The target is an ATP-binding protein from Clavibacter.

Target sequence: MTETTRSLTLQSPPDDVDAVHELVAGLWDERPDVGELDRMAFETALVELASNVIEHAGGGQGVTCVVSVTVDGGTMSARLRDGSEPGDFRLAPREMPGVDAESGRGLAMVQLLCDELTYERVGEENVWSVRRTRSEPEAP

Starting nanobody, numbered sequentially: EVQLVESGGGLVQPGRSLTLSCAASGFTISDYTGGWYRQAPGKQRELVAAINKEGSAAADSVKGRFTISRDNAKNSIYLQMNSLRPEDTALYYCAARNPKTRLNYWGQGTQVTVSS

The two are predicted to dock like this:
């Protein structure tokens, strides 16, 4: 059972989610055994989550985010760590005037595509974790 | 026999609407994460929209124009495509994944061509 891990430090600005696409493209080169459905789902989820991290950090201050992605024979997982202020995705769902109405936009897609999405504050960092169990081979 | 069968594709003018249908047989689509995917010539297949029991979402590239829905009585999922653009031209696939067993099914695809 082989485990493959790739990481990048995303510094926005000037980096954007294209860096995440490049990271996972390299991952697929190392792991050609990952099926197309899993690649599309996981990459989409990572891009949505990274976009959320960048947007949460705000424009003028920027963000540094460490993205780590791991694939083995049964699981694909990732962690995104950043030093921005705590996210508010854990607030009870309800409509609030202004900023909170946009909270969690990319998260619905991540939750649809991944088996687990967690957020925790560890020291001065936001830590996002996602996990998707790899699909079985396509049925007949 | 397990199948996903797409229908509703065709040639349409820019700015028009089209509804794609995906009928599932041999399994209950509402127990699965259903989705629509597309592949334009020379490009990688990409996710367009997904749906499960908890909710649905569309990719940013089509958000506000495309809506996924499910009809449990017909065991089908749909993609409502509004305000079509030439860049939406692609082969559209229906897919379903059981989150517990991880079994996947793909349809054969239905072509959508947007041009004058």
């Amino acid at each position: 059972m082989t485990e493959t891990t790739r990481s990048l430090t995303l510094q926005s600005p000037p980096d954007d989610v294209d860096a995440v696409h490049e990271l996972v493209a390299g991952l697929w080169d190392e792991r050609p055994d990952v099926g197309e459905l899993d690649r599309m789902a996981f990459e989409t989820a990572l891009v949505e989550l990274a976009s959320n991290v960048i947007e949460h950090a705000g424009g003028g201050q920027g963000v540094t985010c460490v993205v780590s992605v791991t694939v083995d024979g049964g699981t694909m997982s990732a962690r995104l760590r950043d030093g921005s202020e705590p996210g508010d995705f854990r607030l009870a769902p309800r409509e609030m005037p202004g900023v909170d109405a946009e909270s969690g936009r990319g998260l619905a897609m991540v939750q649809l595509l991944c088996d687990e999405l967690t957020y925790e504050r560890v020291g001065e960092e936001n830590v996002w974790s996602v996990r998707r169990t790899r699909s079985e081979p396509e049925a007949p | 026999e397990v199948q996903l069968v797409e229908s509703g594709g065709g040639l349409v003018q820019p700015g028009r609407s089209l509804t794609l249908s995906c009928a599932a047989s041999g399994f209950t689509i509402s127990d699965y994460t259903g989705g629509w995917y597309r592949q334009a010539p020379g490009k990688q297949r990409e996710l367009v929209a997904a749906i499960n029991k908890e909710g649905s979402a569309a990719a940013d590239s089509v958000k506000g124009r495309f809506t996924i829905s499910r009809d449990n009585a017909k065991n089908s999922i749909y993609l409502q495509m509004n305000s079509l653009r030439p860049e939406d031209t692609a082969l559209y696939y229906c897919a379903a994944r059981n989150p517990k067993t991880r079994l996947n099914y793909w349809g054969q695809g239905t072509q959508v061509t947007v041009s004058s």

All structures and binding changes here are computed predictions, not measurements.

Q: What is the verdict on L103K in the binder's CDR3?

A: Beneficial, by prediction. Leucine and lysine both only graze target E136, so the contacts do not explain the gain, though a positive charge may suit this acidic loop. The variant becomes the incumbent, the design on which further substitutions are made.

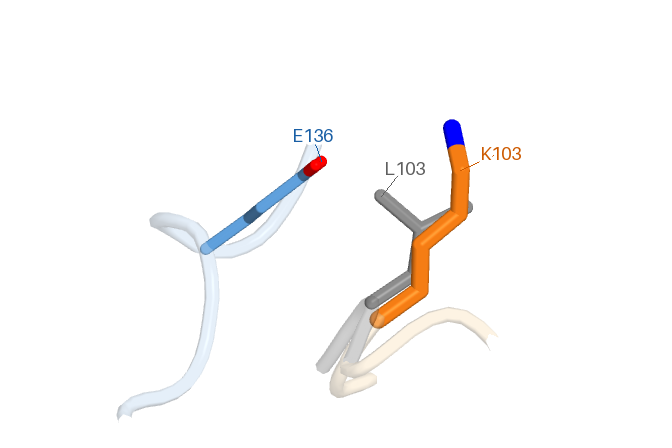
L103K beside target E136, with the old side chain gray, the new one orange and the target's residues blue. These views use one predicted model apiece and draw its polar contacts as dashes; only those that persist from model to model count as bonds in the text.

Q: Relative to the incumbent, would N52I+R97Q be expected to raise or lower binding?

A: Lower it sharply, the prediction suggests. In the incumbent, CDR2's N52 rests on target L112. CDR3's R97 forms a salt bridge with target D115, lies against R132 despite their like charges, and hydrogen-bonds to S135 and the T133 backbone. Uncharged glutamine cannot keep that salt bridge, but the variant has no reliable placement, and neither substitution can be singled out.

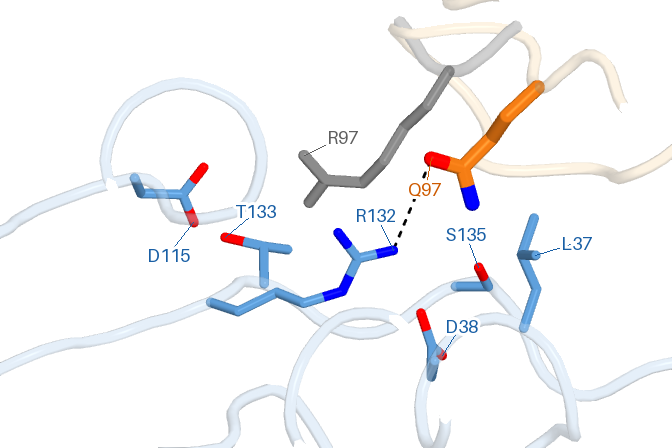
R97Q with target L37, D115, R132, T133 and S135.

Q: Is N52D+R97K likely to strengthen binding?

A: No, it is predicted to weaken it greatly. Binder D52 keeps target L112 and adds a salt bridge to R94. Binder K97 stays against the positive target R132 but loses the bonds to D115, T133 and S135, perhaps leaving that repulsion uncompensated.

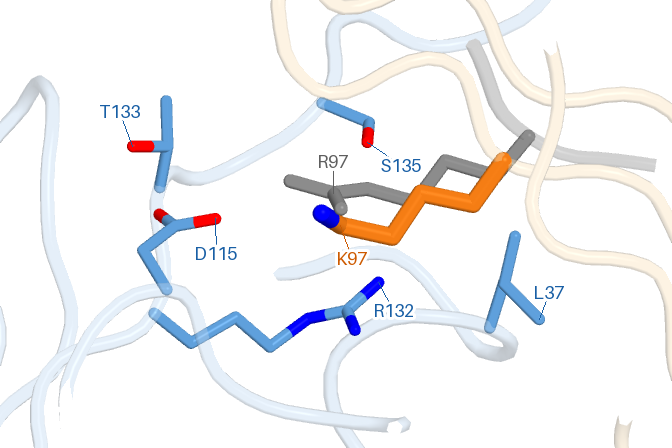
R97K with target D115, R132, T133 and S135.

Q: After R97D+N104W, both in CDR3, how well does this binder bind?

A: It is predicted to bind about as well as before, in a shifted pose. Binder D97 gives up target D115 and pairs with R132 instead. Binder N104 touches target L37 and hydrogen-bonds to S135, whereas W104 spreads over L37 and S135 through P137, with backbone bonds to E136 and E138. Gains and losses may cancel, and the incumbent stays.

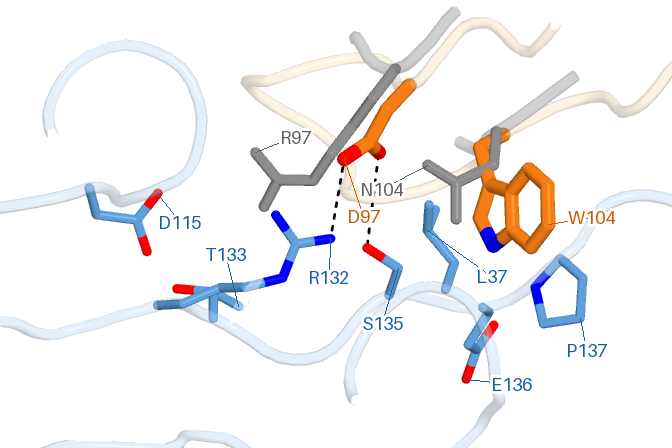
R97D+N104W with target L37, D115, R132, S135, E136 and P137.

Q: Would you expect I29L+R97W to help this binder engage the target?

A: Yes, it is predicted to help. Binder W97 trades arginine's polar bonds for packing against target L113, C114 and R132, suggesting that a broad ring can stand in for them. Binder A95 also reaches target L37, P99 reaches T133, and N104 bonds to D38. Position 29 in CDR1 makes no lasting contact either way, but its share cannot be separated out. Both substitutions carry forward.

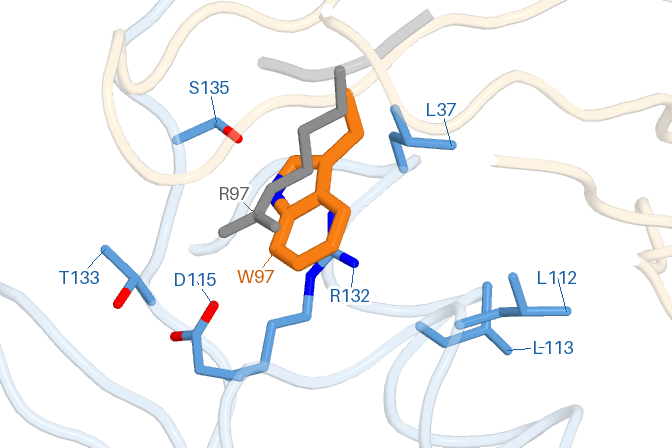
R97W with target L113, D115, R132, T133 and S135.

Q: What is the verdict on A50V+A95Y?

A: Neutral, as modelled. In CDR2, V50 extends alanine's contact with target L112 to the neighboring helical residues M109 and L113. In CDR3, Y95 loses target L37 and only brushes L113, while binder N104 loses its bond to target D38 and W106 loses M40. The extra packing may merely offset these losses, and neither substitution is kept.

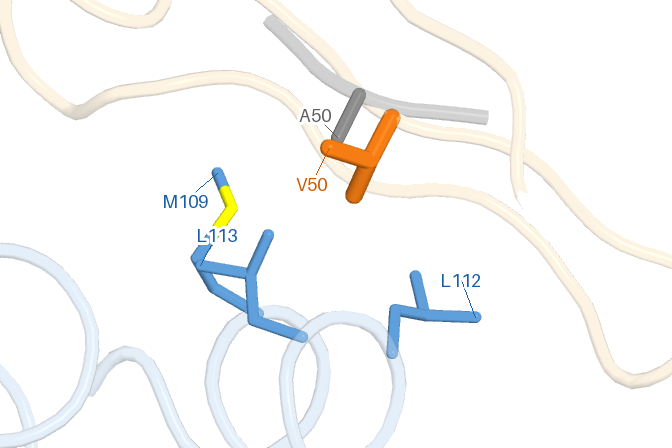
A50V with target M109, L112 and L113.

Q: Should I51T+N52T+Y105F raise or lower binding relative to the incumbent?

A: Lower it greatly, the prediction says, and no dependable pose emerges. Of the original binder residues, only N52 sits firmly on the target, at L112; I51 skims that leucine and CDR3's Y105 skims E138. Disturbing CDR2's shape is one possible cause.

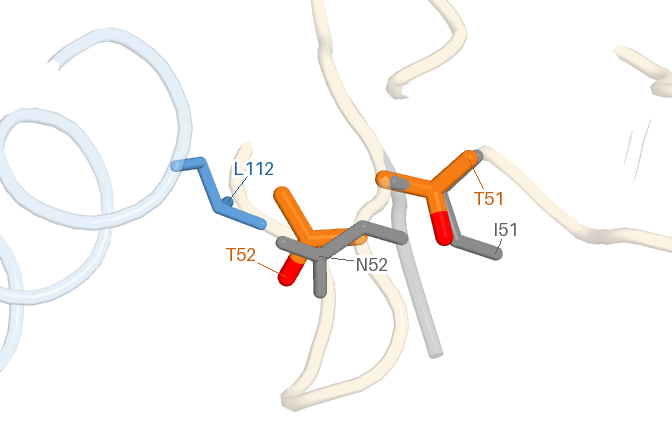
I51T+N52T near target L112, with the variant laid onto the incumbent's pose.

Q: Is N104Y likely to strengthen binding?

A: No, predicted binding is far weaker. Binder N104 fits against target L37 and S135 and hydrogen-bonds to D38 and S135. With tyrosine the binder shifts, putting this residue against target G106 and M109. Framework R45 loses its salt bridge to target E36, and L47 leaves target T44. The ring seems hard to accommodate in the incumbent's arrangement.

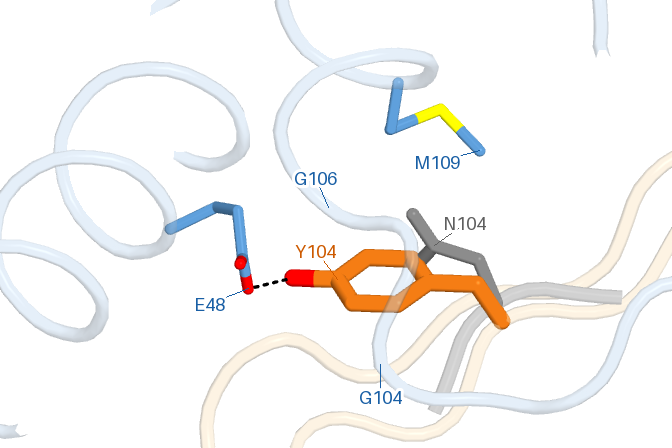
N104Y with target E48, G104, G106 and M109, the old binder laid onto the new pose.

Q: After A50K+S56L+A96V, how well does this binder bind?

A: Probably far less well, by the computation, which finds no trustworthy placement. In the incumbent, CDR2's A50 lies against target L112, S56 just reaches that leucine, and CDR3's A96 brushes target L37. A long, charged lysine may fit poorly against the hydrophobic helix face around L112, though the other two substitutions could share the blame.

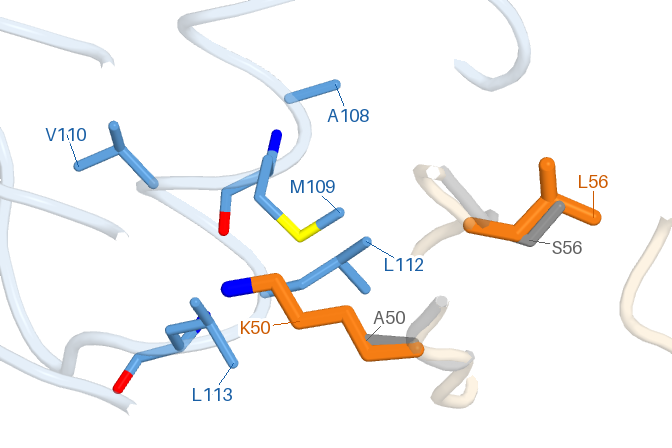
A50K+S56L near target A108, M109, L112 and L113, with the variant laid onto the incumbent's pose.

Q: Would you expect A59V to help engagement?

A: No, modelled engagement seems unaffected. Either side chain at this CDR2 position only grazes target M109. Binder A95 loses target L37 and N104 loses its bond to D38, at no evident cost. The incumbent keeps alanine.

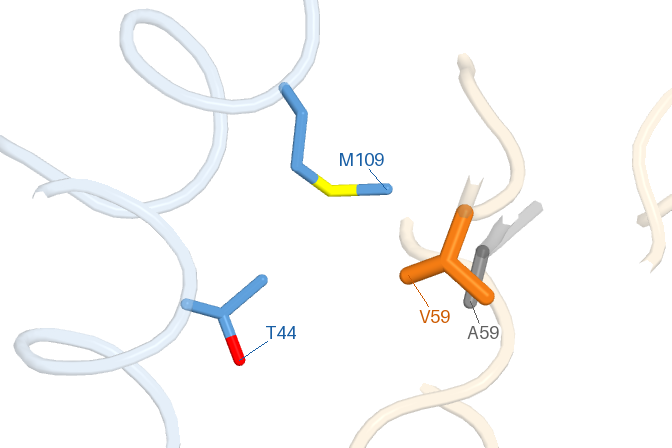
A59V with target T44 and M109.

Q: What is the verdict on N52V+N104Y?

A: Strongly detrimental, by prediction, with no convincing pose. The variant alters both the binder asparagine resting on target L112 and the one bonded to target D38 and S135. Since N104Y alone already fares far worse, it may be enough to account for the drop, and valine does not rescue it.

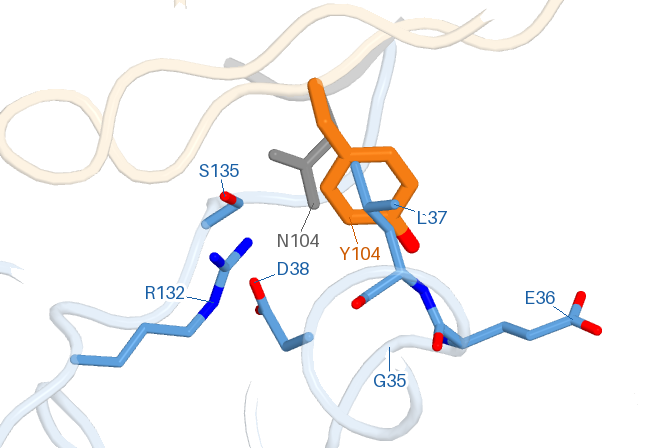
N104Y near target L37, D38, R132 and S135, with the variant laid onto the incumbent's pose.

Q: Compared with the incumbent, would A57Y+A59W+N104W raise or lower binding?

A: It is expected to lower it steeply, and where the binder sits becomes uncertain. Large rings replace three compact binder residues: CDR2's A57, which rests on target M109, A59 at the edge of that methionine, and N104 with its bonds to target D38 and S135. Crowding is plausible. Still, N104W is tolerated alongside R97D, so it cannot simply take the blame.

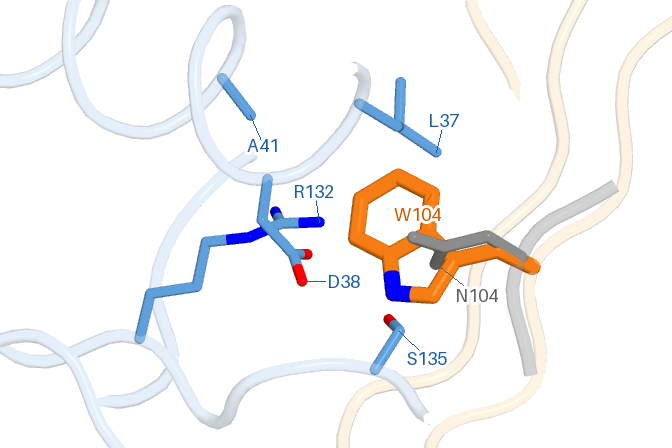
N104W near target L37, D38, A41, R132 and S135, with the variant laid onto the incumbent's pose.

Q: Is I51K+E54H+N104Y likely to strengthen binding?

A: No, computed binding falls heavily, and no pose is reliable enough to read new contacts from. In the incumbent's CDR2, I51 only skims target L112 and E54 has no consistent partner. N104Y is again a likely cause, although a charge in place of I51 might also unsettle the nanobody's own packing.

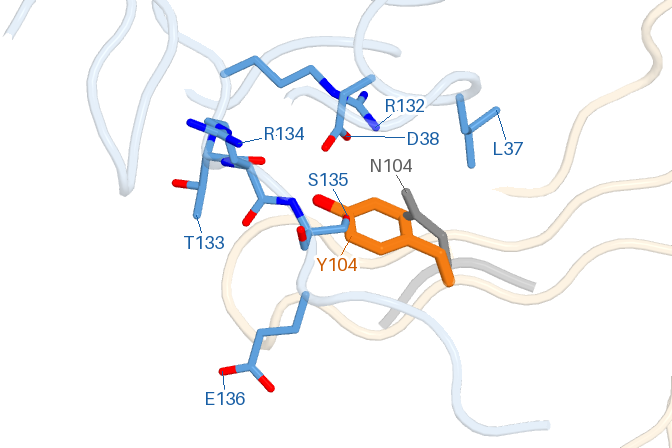
N104Y near target L37, D38 and R132 through E136, with the variant laid onto the incumbent's pose.

Q: How well does the binder bind after K53S+W97R+N104A?

A: Better than before, as predicted. Binder R97 gives up tryptophan's packing against target L113 and C114, but touches L37 and recovers the salt bridge to D115 and the hydrogen bonds to T133 and S135. Binder A104 loses asparagine's hydrogen bonds and only brushes target L37 and S135, while framework R45 adds packing against target E36. CDR2's position 53 has no lasting contact either way. A smaller neighbor at 104 may let arginine settle better, but no variant isolates that effect. All three substitutions enter the incumbent.

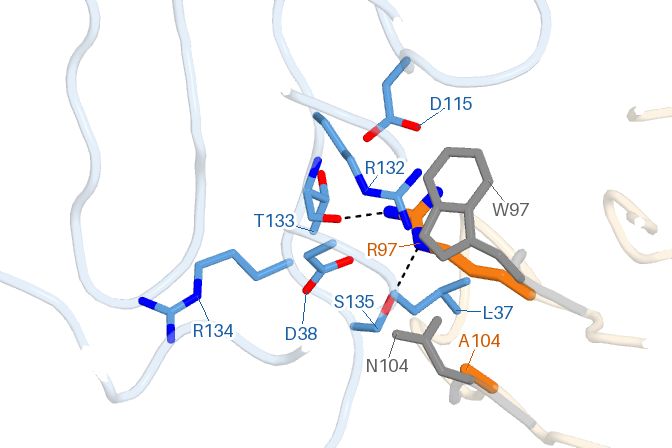
W97R+N104A with target L37, D38, D115, R132, T133 and S135.

Q: Would you expect A95L+R97K to help this binder engage the target?

A: No, it is predicted to hinder engagement severely, leaving no dependable pose. Binder A95 only grazes target L37, and leucine needs more room. Lysine keeps R97's charge but lacks the broad guanidinium group that can bond with several partners at once. Both variants containing R97K fare far worse, which suggests that charge alone is not enough, though each carries another substitution.

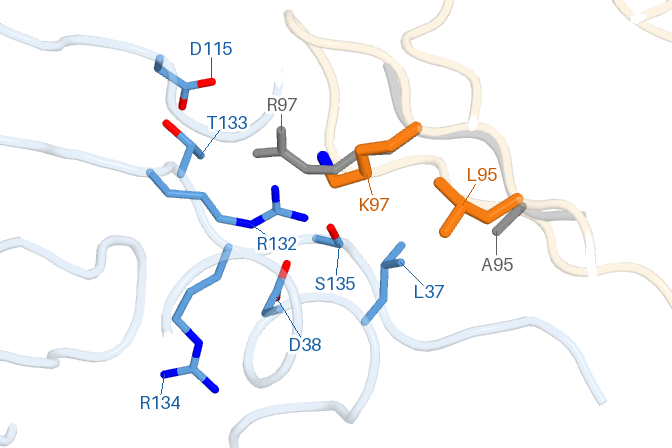
A95L+R97K near target L37, D115, R132, T133 and S135, with the variant laid onto the incumbent's pose.

The best design overall is the K53S+W97R+N104A variant, which differs from the start by I29L+K53S+L103K+N104A. Its predicted binding is far better than the start's, and its interface is modelled with moderate confidence.

Final sequence: EVQLVESGGGLVQPGRSLTLSCAASGFTLSDYTGGWYRQAPGKQRELVAAINSEGSAAADSVKGRFTISRDNAKNSIYLQMNSLRPEDTALYYCAARNPKTRKAYWGQGTQVTVSS

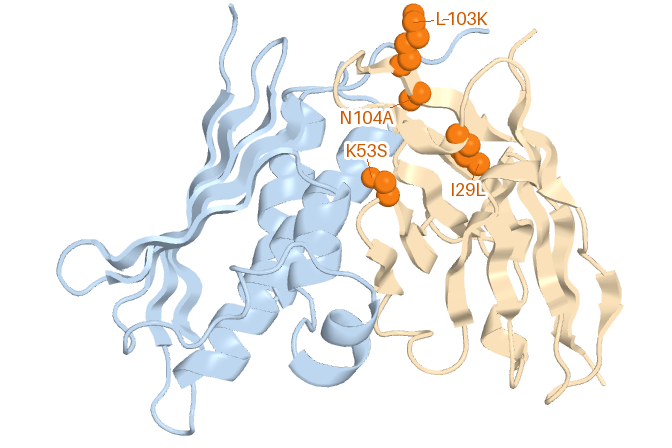
The final complex, with the target pale blue, the binder pale orange and the side chains that differ from the start as orange spheres.

So what does this target want from a binder? The predictions favor covering its hydrophobic helical surfaces, with aromatic binder Y37 and W106 on target L37 and M40, binder L47 on target T44, M109 and L113, and compact CDR2 residues A50, N52 and A57 along target A108, M109 and L112. Positive side chains meet nearby acids: in the final model, binder R45 pairs with target E36, and binder R102 and K103 with target E136. At binder position 97, they favor arginine for its bonds to target D115, T133 and S135, or tryptophan for its broad packing, alongside a small residue at 104.

They argue most directly against tyrosine at binder position 104. Replacing N52, putting lysine at 50, or putting lysine or glutamine at 97 also looks risky, although each of these appears only alongside other substitutions.